Scientist: The target is a GP-PDE domain-containing protein from Gammaproteobacteria.

Target sequence: MSKAPLTPPPGPLNADQLVAHRGWRNRYPENTLLAVNGAIDAGARHIEIDIQFTADAEVVVFHDRNLLRMCEVDLDIYSLSFADLRQFKVTSAQRLGSHDTDTHISSLREVGALVACHPDVTLYIEIKKDILDHFSSEQTLAALAEALPELRPRVVLISFDYAILHHAAALGWRVGPVLCEWHDLDTPTLFPANPDCLFLDREQIPLDARLDALPFNCVVYEIGSRDAALDWLARGAAKVETYYIGEMLMALED

Starting nanobody, numbered sequentially along the chain: QVQLVESGGGMVQPGGSLRLSCAASGFTFSDPVMSWVRRAPGKGPEWVSVITISGNITSYADSVEGRFTISRDNAKNTLYLQMNSLKPEDTALYYCARHGVGSGYFGLDYWGQGTQVTVSS

In silico complex, binder last:
């Protein structure tokens, strides 16, 4: 913590303090090879993605259960084969102002192969609860291992589902719970032993809480500005997660 | 070399029916997901319906659900749209379209020339 009595200029952020939320979402469609590669090219060392499964159990990188928001088609991803799913375009043209970055839905294998080429990148993979409505935790973790050969030391599995993280930790995965409720901190046995990190929604954190008082490397998500990132780091966050990874890192390069 | 040729449009009174066909050539028709898209006068394109590779899953825009039926015959390289209970707001140029990566609306990389449907008393 800075001890300066005046408000000094903000110190530099470094790549180890930032997690690229769904890749470089502000520049590219979220959860795509483009967004992940864009984050890597901008100098990101920590990248978060969301996964879902197809009907034929292919692991894909996608946030929603339904294709409507990202693909403009009202279909349930769990009803589709991977072959069908690959036919749909992922777009953020409404948000980005053009179709220049439209692309396909990516498999976890494809993202894993990209990350494997960049040994300084840690991949945070959010296991959505939707998966567990269709596949067991055993099937889910087996599919992740199959999709990510030799990448496990650079992967942290994150989830709101604490039970699958206990299972993953027992199998040797690095894990990071996403906190459901602030008061869950009162019951530490809810979490796996020795998690790599704890993901926190900034809106759930009490105004007077100090994150460096917690026995976790805390990652605060939904952080949209450099000033907000510095404030949370000063409050003891280990990292912040942002849609604006490239903008935050590029501000450091001049 | 890719061709999509729509037919079966025309003029019809409200409550009538039409069946659109789309003959495909220049690619393996059974490989892509296929859609119908329409463009009403003075409006941008509107997605109408989609059908999966095997034809076993379909979806429709809310405005046409229950009235339109998409189907495909992979052996004949043909996509169909059965349109029942037609309304004046269904008046549009109807396009057969192929899904794939490219520049274009709704993830559609090739479009036919369209067939006109006009619903008027």
């Amino acid at each position: 913590m800075s001890k300066a009595p005046l408000t000094p200029p903000p110190g530099p952020l470094n790549a180890d303090q930032l997690v690229a939320h769904r890749g470089w979402r502000n520049r590219y469609p979220e959860n795509t090879l483009l967004a992940v590669n864009g984050a890597i090219d901008a100098g990101a060392r920590h990248i978060e993605i969301d996964i879902q499964f197809t009907a034929d159990a292919e692991v894909v990188v996608f946030h929603d259960r339904n294709l409507l928001r990202m693909c403009e088609v009202d279909l349930d991803i769990y009803s589709l084969s991977f072959a069908d799913l690959r036919q749909f375009k992922v777009t953020s043209a409404q948000r980005l102002g053009s179709h220049d970055t439209d692309t396909h839905i990516s498999s976890l294998r494809e993202v894993g192969a990209l990350v494997a080429c960049h040994p300084d990148v840690t991949l945070y993979i959010e296991i959505k609860k939707d998966i567990l409505d269709h596949f067991s935790s055993e099937q889910t973790l087996a599919a992740l291992a199959e999709a990510l050969p030799e990448l496990r030391p650079r992967v942290v599995l994150i989830s709101f589902d604490y039970a699958i993280l206990h299972h993953a930790a027992a199998l040797g995965w690095r894990v990071g719970p996403v906190l459901c409720e602030w008061h869950d901190l009162d019951t530490p046995t809810l979490f796996p032993a020795n998690p790599d990190c704890l993901f926190l929604d900034r809106e759930q954190i009490p105004l007077d809480a100090r994150l460096d008082a917690l026995p976790f490397n805390c990652v605060v998500y939904e952080i949209g500005s450099r000033d907000a990132a510095l404030d949370w780091l000063a409050r003891g966050a280990a990292k912040v997660e942002t849609y604006y990874i490239g903008e935050m890192l590029m501000a450091l390069e001049d | 070399q890719v061709q999509l040729v729509e037919s079966g449009g025309g003029m019809v009174q409200p409550g009538g029916s039409l069946r659109l066909s789309c003959a495909a050539s220049g690619f393996t028709f059974s490989d892509p997901v296929m859609s119908w898209v329409r463009r009403a006068p003075g409006k941008g394109p509107e997605w109408v319906s989609v059908i999966t590779i095997s034809g076993n899953i379909t979806s429709y825009a809310d405005s046409v659900e229950g009235r339109f039926t998409i189907s495909r015959d992979n052996a004949k390289n043909t996509l169909y749209l059965q349109m029942n209970s037609l309304k004046p707001e269904d008046t549009a140029l109807y396009y057969c379209a192929r899904h794939g990566v490219g520049s274009g609306y709704f993830g559609l990389d090739y479009w036919g020339q369209g067939t006109q449907v006009t619903v008027s008393s």

Colleague: All structures and binding effects here are computed rather than measured, and may be mistaken.

Scientist: What does I53H, in the binder's CDR2, do?

Colleague: Predicted binding is about the same, so the starting design stays. Ile53 rests against the target's helical Asp84 and makes a backbone hydrogen bond to it. Histidine also touches Asp84 and hydrogen-bonds to it, apparently an even trade.

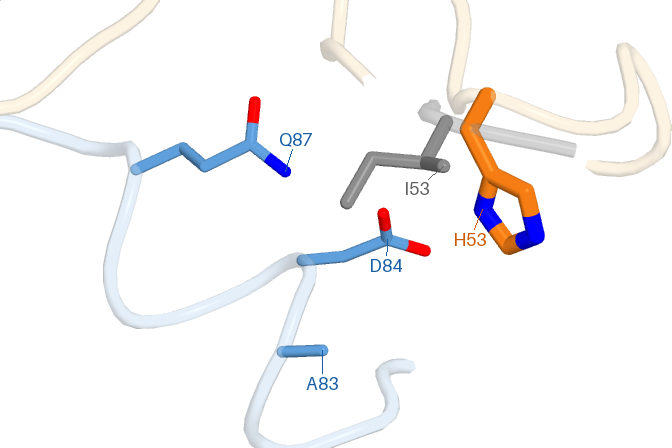
I53H near target Ala83, Asp84 and Gln87, with the old side chain in gray, the new one in orange and target residues in blue. The close-ups each come from a single predicted structure, whose polar contacts are dashed; the text goes by what most predictions agree on, which may be fewer bonds.

Scientist: And H99D, in CDR3?

Colleague: That mutation is predicted to impair binding, and is dropped. The binder's His99 lies against Gln87 and Phe88 of the target, whereas the aspartate cannot be placed reliably. A short, charged side chain is plausibly a poor substitute for a ring beside phenylalanine.

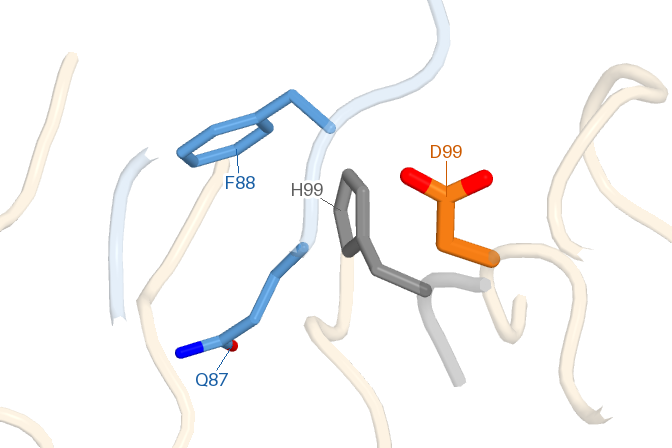
H99D with target residues Gln87 and Phe88.

Scientist: How does I53T fare, back in CDR2?

Colleague: Predicted binding is stronger, making this the best design so far. Threonine hydrogen-bonds to the target's Asp84. Elsewhere, binder Asp31 gains a backbone hydrogen bond to target Gln87, while binder Val101 loses touch with target His104. Histidine also bonds to Asp84 without benefit, so threonine's smaller size or branched shape may matter along with its polarity.

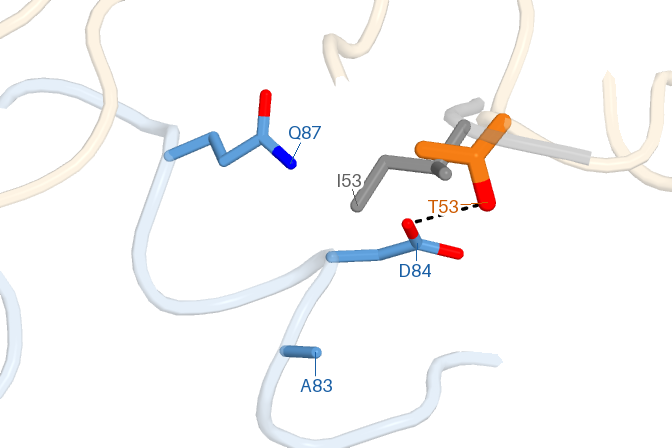
I53T with target residues Ala83, Asp84 and Gln87.

Scientist: With Thr53 in place, what about S59Y in CDR2?

Colleague: This mutant is expected to be a much weaker binder, so serine stays. Ser59 hydrogen-bonds to the backbone of target Asp74 and nestles against neighboring Leu75. The tyrosine's position is uncertain, but its hydroxyl sits at the far end of a large ring and probably cannot reproduce that close approach to the target loop.

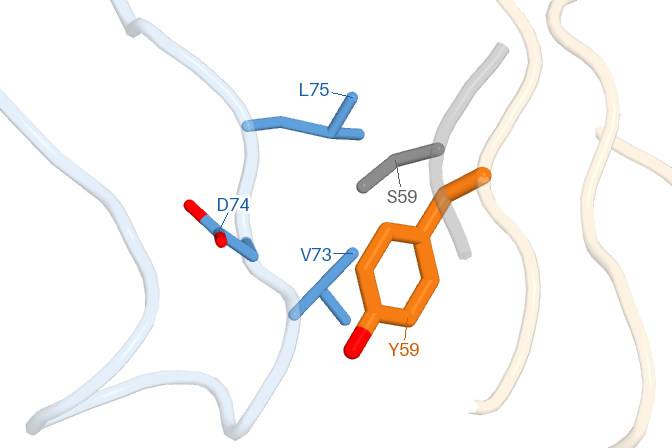
S59Y beside the target's Val73, Asp74 and Leu75.

Scientist: What happens with P32Y, in CDR1?

Colleague: The predicted effect is positive, and Tyr32 is carried forward. Both proline and tyrosine only graze the target's Gln87, so the local contacts don't explain the gain. Farther away, binder Val101 regains its contact with target His104. Replacing the rigid proline may let the binder's loops settle differently.

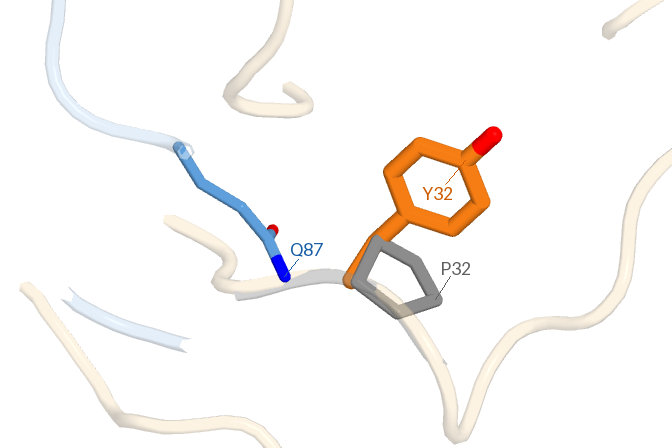
P32Y and the target's Gln87.

Scientist: And G102S, in CDR3?

Colleague: It is predicted to improve binding, and joins Thr53 and Tyr32 in the best design so far. Just before this mutation, Gly102 hardly reaches the target's Lys89, whereas Ser102 makes a backbone hydrogen bond to it. Binder Ile57 also comes against target Ser79, and binder Val101 against target Asp102. Serine is less flexible than glycine and may steady CDR3 in a suitable shape.

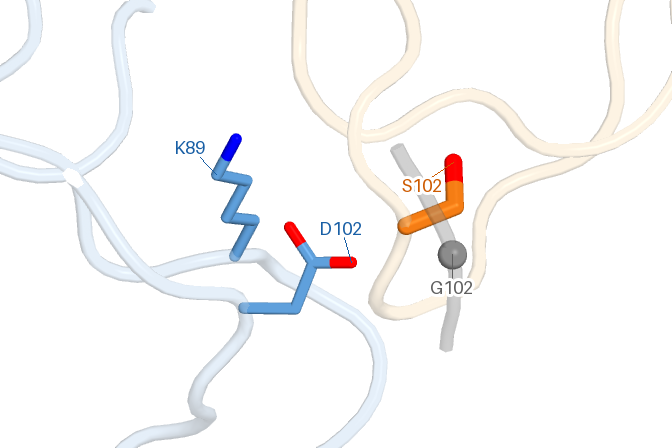
G102S with target residues Lys89 and Asp102.

Scientist: Next door in that loop, what does V101P do?

Colleague: Predicted binding is far weaker, and the mutation is discarded. Valine fits against the target's loop residues Asp102, Thr103 and His104, of which proline keeps only His104. The backbone hydrogen bond from binder Ser103 to target Asp102 disappears, as does the contact of binder Ile57 with target Ser79. Proline restricts the backbone, which could distort this stretch of CDR3.

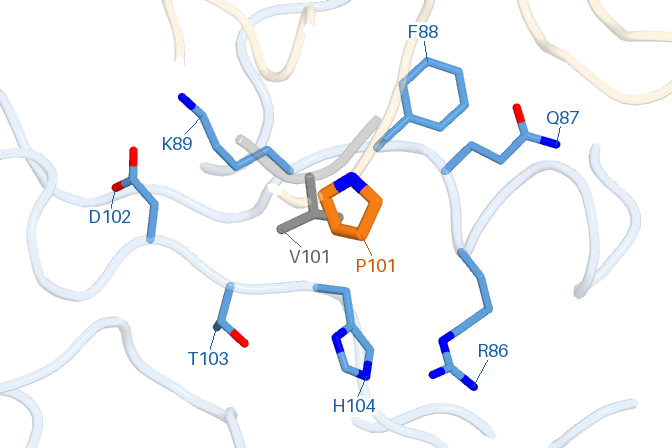
V101P among target residues Arg86 to Lys89 and Asp102 to His104.

Scientist: What about V101E at the same position?

Colleague: The predicted effect is negative, though less severe, so Val101 remains. Glu101 makes a backbone hydrogen bond to target Lys89 but gives up valine's fit against Asp102, Thr103 and His104. The binder's Ile57 and Ser103 lose the same contacts as with proline. Together, these mutants suggest that the site prefers a compact, nonpolar side chain on an ordinary backbone.

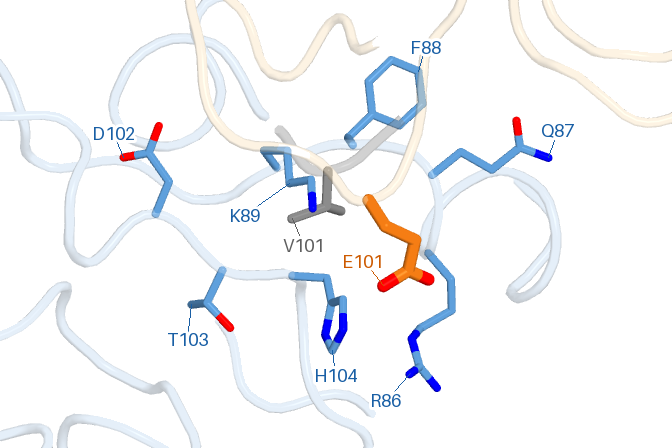
V101E among target residues Arg86 to Lys89 and Asp102 to His104.

Scientist: How does H99Y, also in CDR3, compare?

Colleague: It is expected to be a weaker binder than the best design so far, so histidine is kept. Tyrosine still lies against the target's Gln87 and Phe88, but binder Val101 parts from target Asp102 and Thr103, and binder Ile57 from target Ser79. The larger ring may preserve its own contacts while nudging other parts of the binder away.

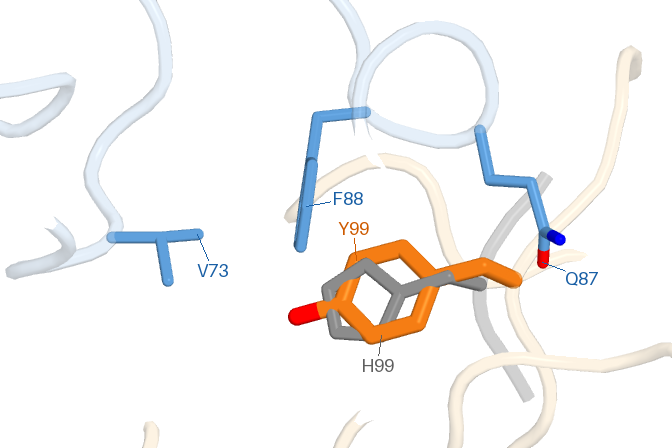
H99Y with target residues Val73, Gln87 and Phe88.

Scientist: Returning to CDR2, what comes of S59E?

Colleague: That is predicted to impair binding greatly, and Ser59 stays. Glutamate still touches target Leu75, but it loses the hydrogen bond to the Asp74 backbone and brings a negative charge near that acidic residue. Binder Val50 loses contact with target Leu75, and binder Val101 with target Asp102. In return, binder Gly104 gains a backbone hydrogen bond to target Lys89, and binder Asp62 no longer sits near the like charge of Asp74, apparently too little to compensate. Since uncharged tyrosine also fares badly, serine's small size and hydrogen bond probably matter beyond any repulsion.

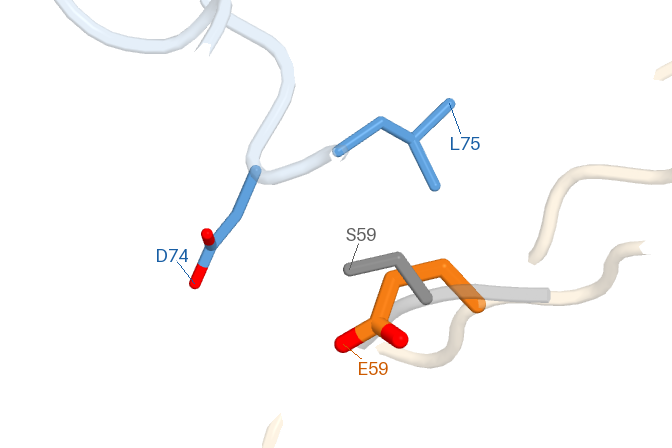
S59E beside the target's Asp74 and Leu75.

Scientist: What does F106K do in CDR3?

Colleague: Predicted binding is stronger, and this mutant becomes the best design so far. Phenylalanine simply leans on Glu72 in a target loop, while lysine forms a salt bridge with its side chain and a hydrogen bond to its backbone. A positive amine seems a better partner for this acid than an aromatic ring. The binder's framework Trp47 loses contact with target Val73, but binder Asp62 also ends up clear of target Asp74, which may ease repulsion.

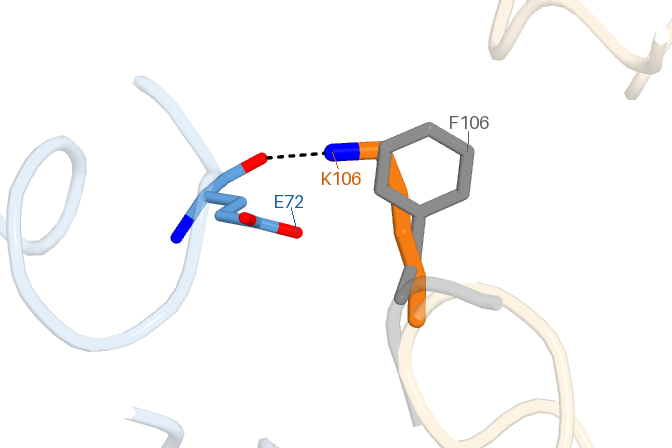
F106K and the target's Glu72.

Scientist: With Lys106 included, how about Y32S in CDR1?

Colleague: The predicted effect is neutral, so Tyr32 is retained. Serine, like tyrosine, only brushes the target's Gln87. The aromatic ring appears dispensable, which fits the idea that P32Y helps by removing proline.

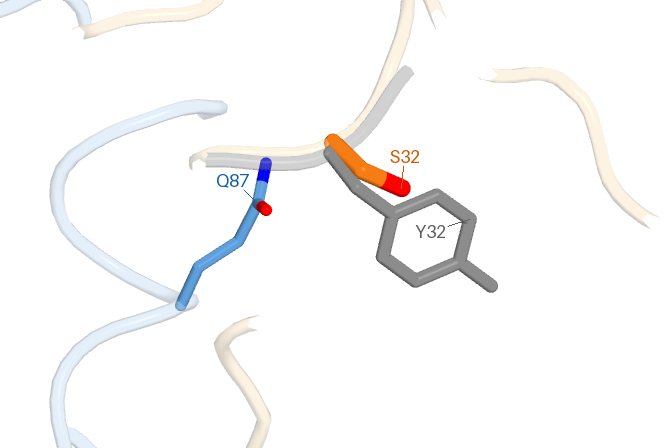
Y32S and the target's Gln87.

Scientist: And T58D, in CDR2?

Colleague: Predicted binding is essentially unchanged, and Thr58 stays. Either residue makes only glancing contact with target Leu75. This position probably lies too far out of the interface for the added charge to matter much, unlike its neighbor Ser59.

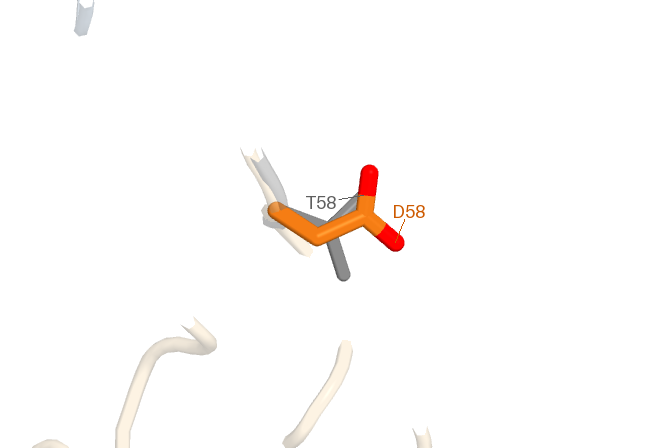
T58D on the binder, with no target residue near enough to be drawn.

Scientist: What is the effect of T52S, in the same loop?

Colleague: This mutant is expected to be a weaker binder and is set aside. Thr52 sits against the target's Asp84, which serine, lacking the methyl group, scarcely reaches. The binder's Val101 and Ser103 also lose their contacts with target Asp102. Binder Ile57 gains contact with target Leu80, and binder Gly104 a backbone hydrogen bond to target Lys89, but these seem not to cover the losses.

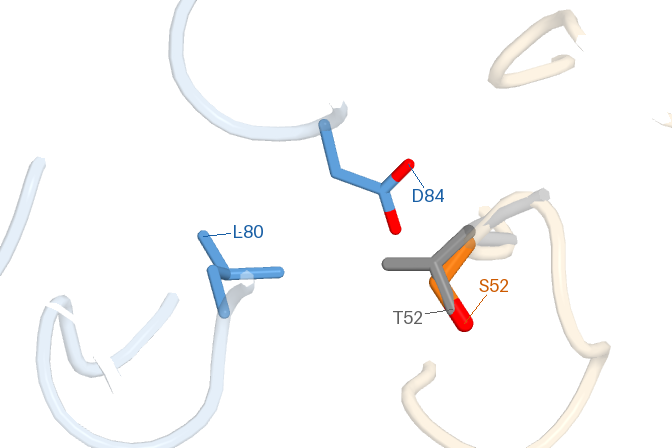
T52S with target residues Leu80 and Asp84.

Scientist: Which design is best overall?

Colleague: The one combining P32Y, I53T, G102S and F106K. Its predicted binding is far stronger than that of the starting design, and its interface is modelled with confidence.

Its sequence is: QVQLVESGGGMVQPGGSLRLSCAASGFTFSDYVMSWVRRAPGKGPEWVSVITTSGNITSYADSVEGRFTISRDNAKNTLYLQMNSLKPEDTALYYCARHGVSSGYKGLDYWGQGTQVTVSS

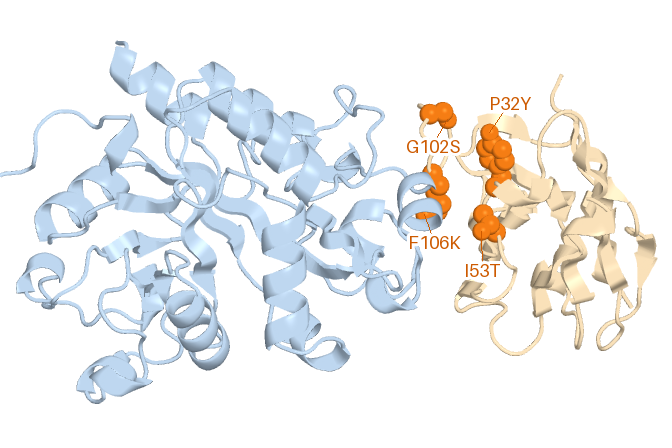
The whole final complex, with the target in pale blue, the binder in pale orange and side chains that differ from the start as orange spheres.

Scientist: So what does this target want from a binder?

Colleague: Around the target's Asp84, the predictions favor threonines at binder positions 52 and 53, the first for its close fit and the second as a compact hydrogen-bonding partner. The target's Phe88 is covered by binder Val33, Val50 and His99, with histidine preferred over both aspartate and tyrosine. Nearby, binder Asp31 and Val33 make backbone hydrogen bonds to target Gln87.

Along the acidic target loop from Glu72 to Leu75, they favor a positive lysine at binder position 106 and a small serine at 59 that can bond to the backbone. Facing target Lys89 and Asp102 to His104, they favor nonpolar Val101 in CDR3, followed by Ser102 and Ser103 with their backbone hydrogen bonds.

Binder position 58 accepts threonine or aspartate, and 32 accepts tyrosine or serine in place of proline. Trimming Thr52 to serine or putting glutamate at 101 is predicted to weaken binding, and the changes most strongly disfavored are proline at 101 and a bulky or acidic side chain at 59.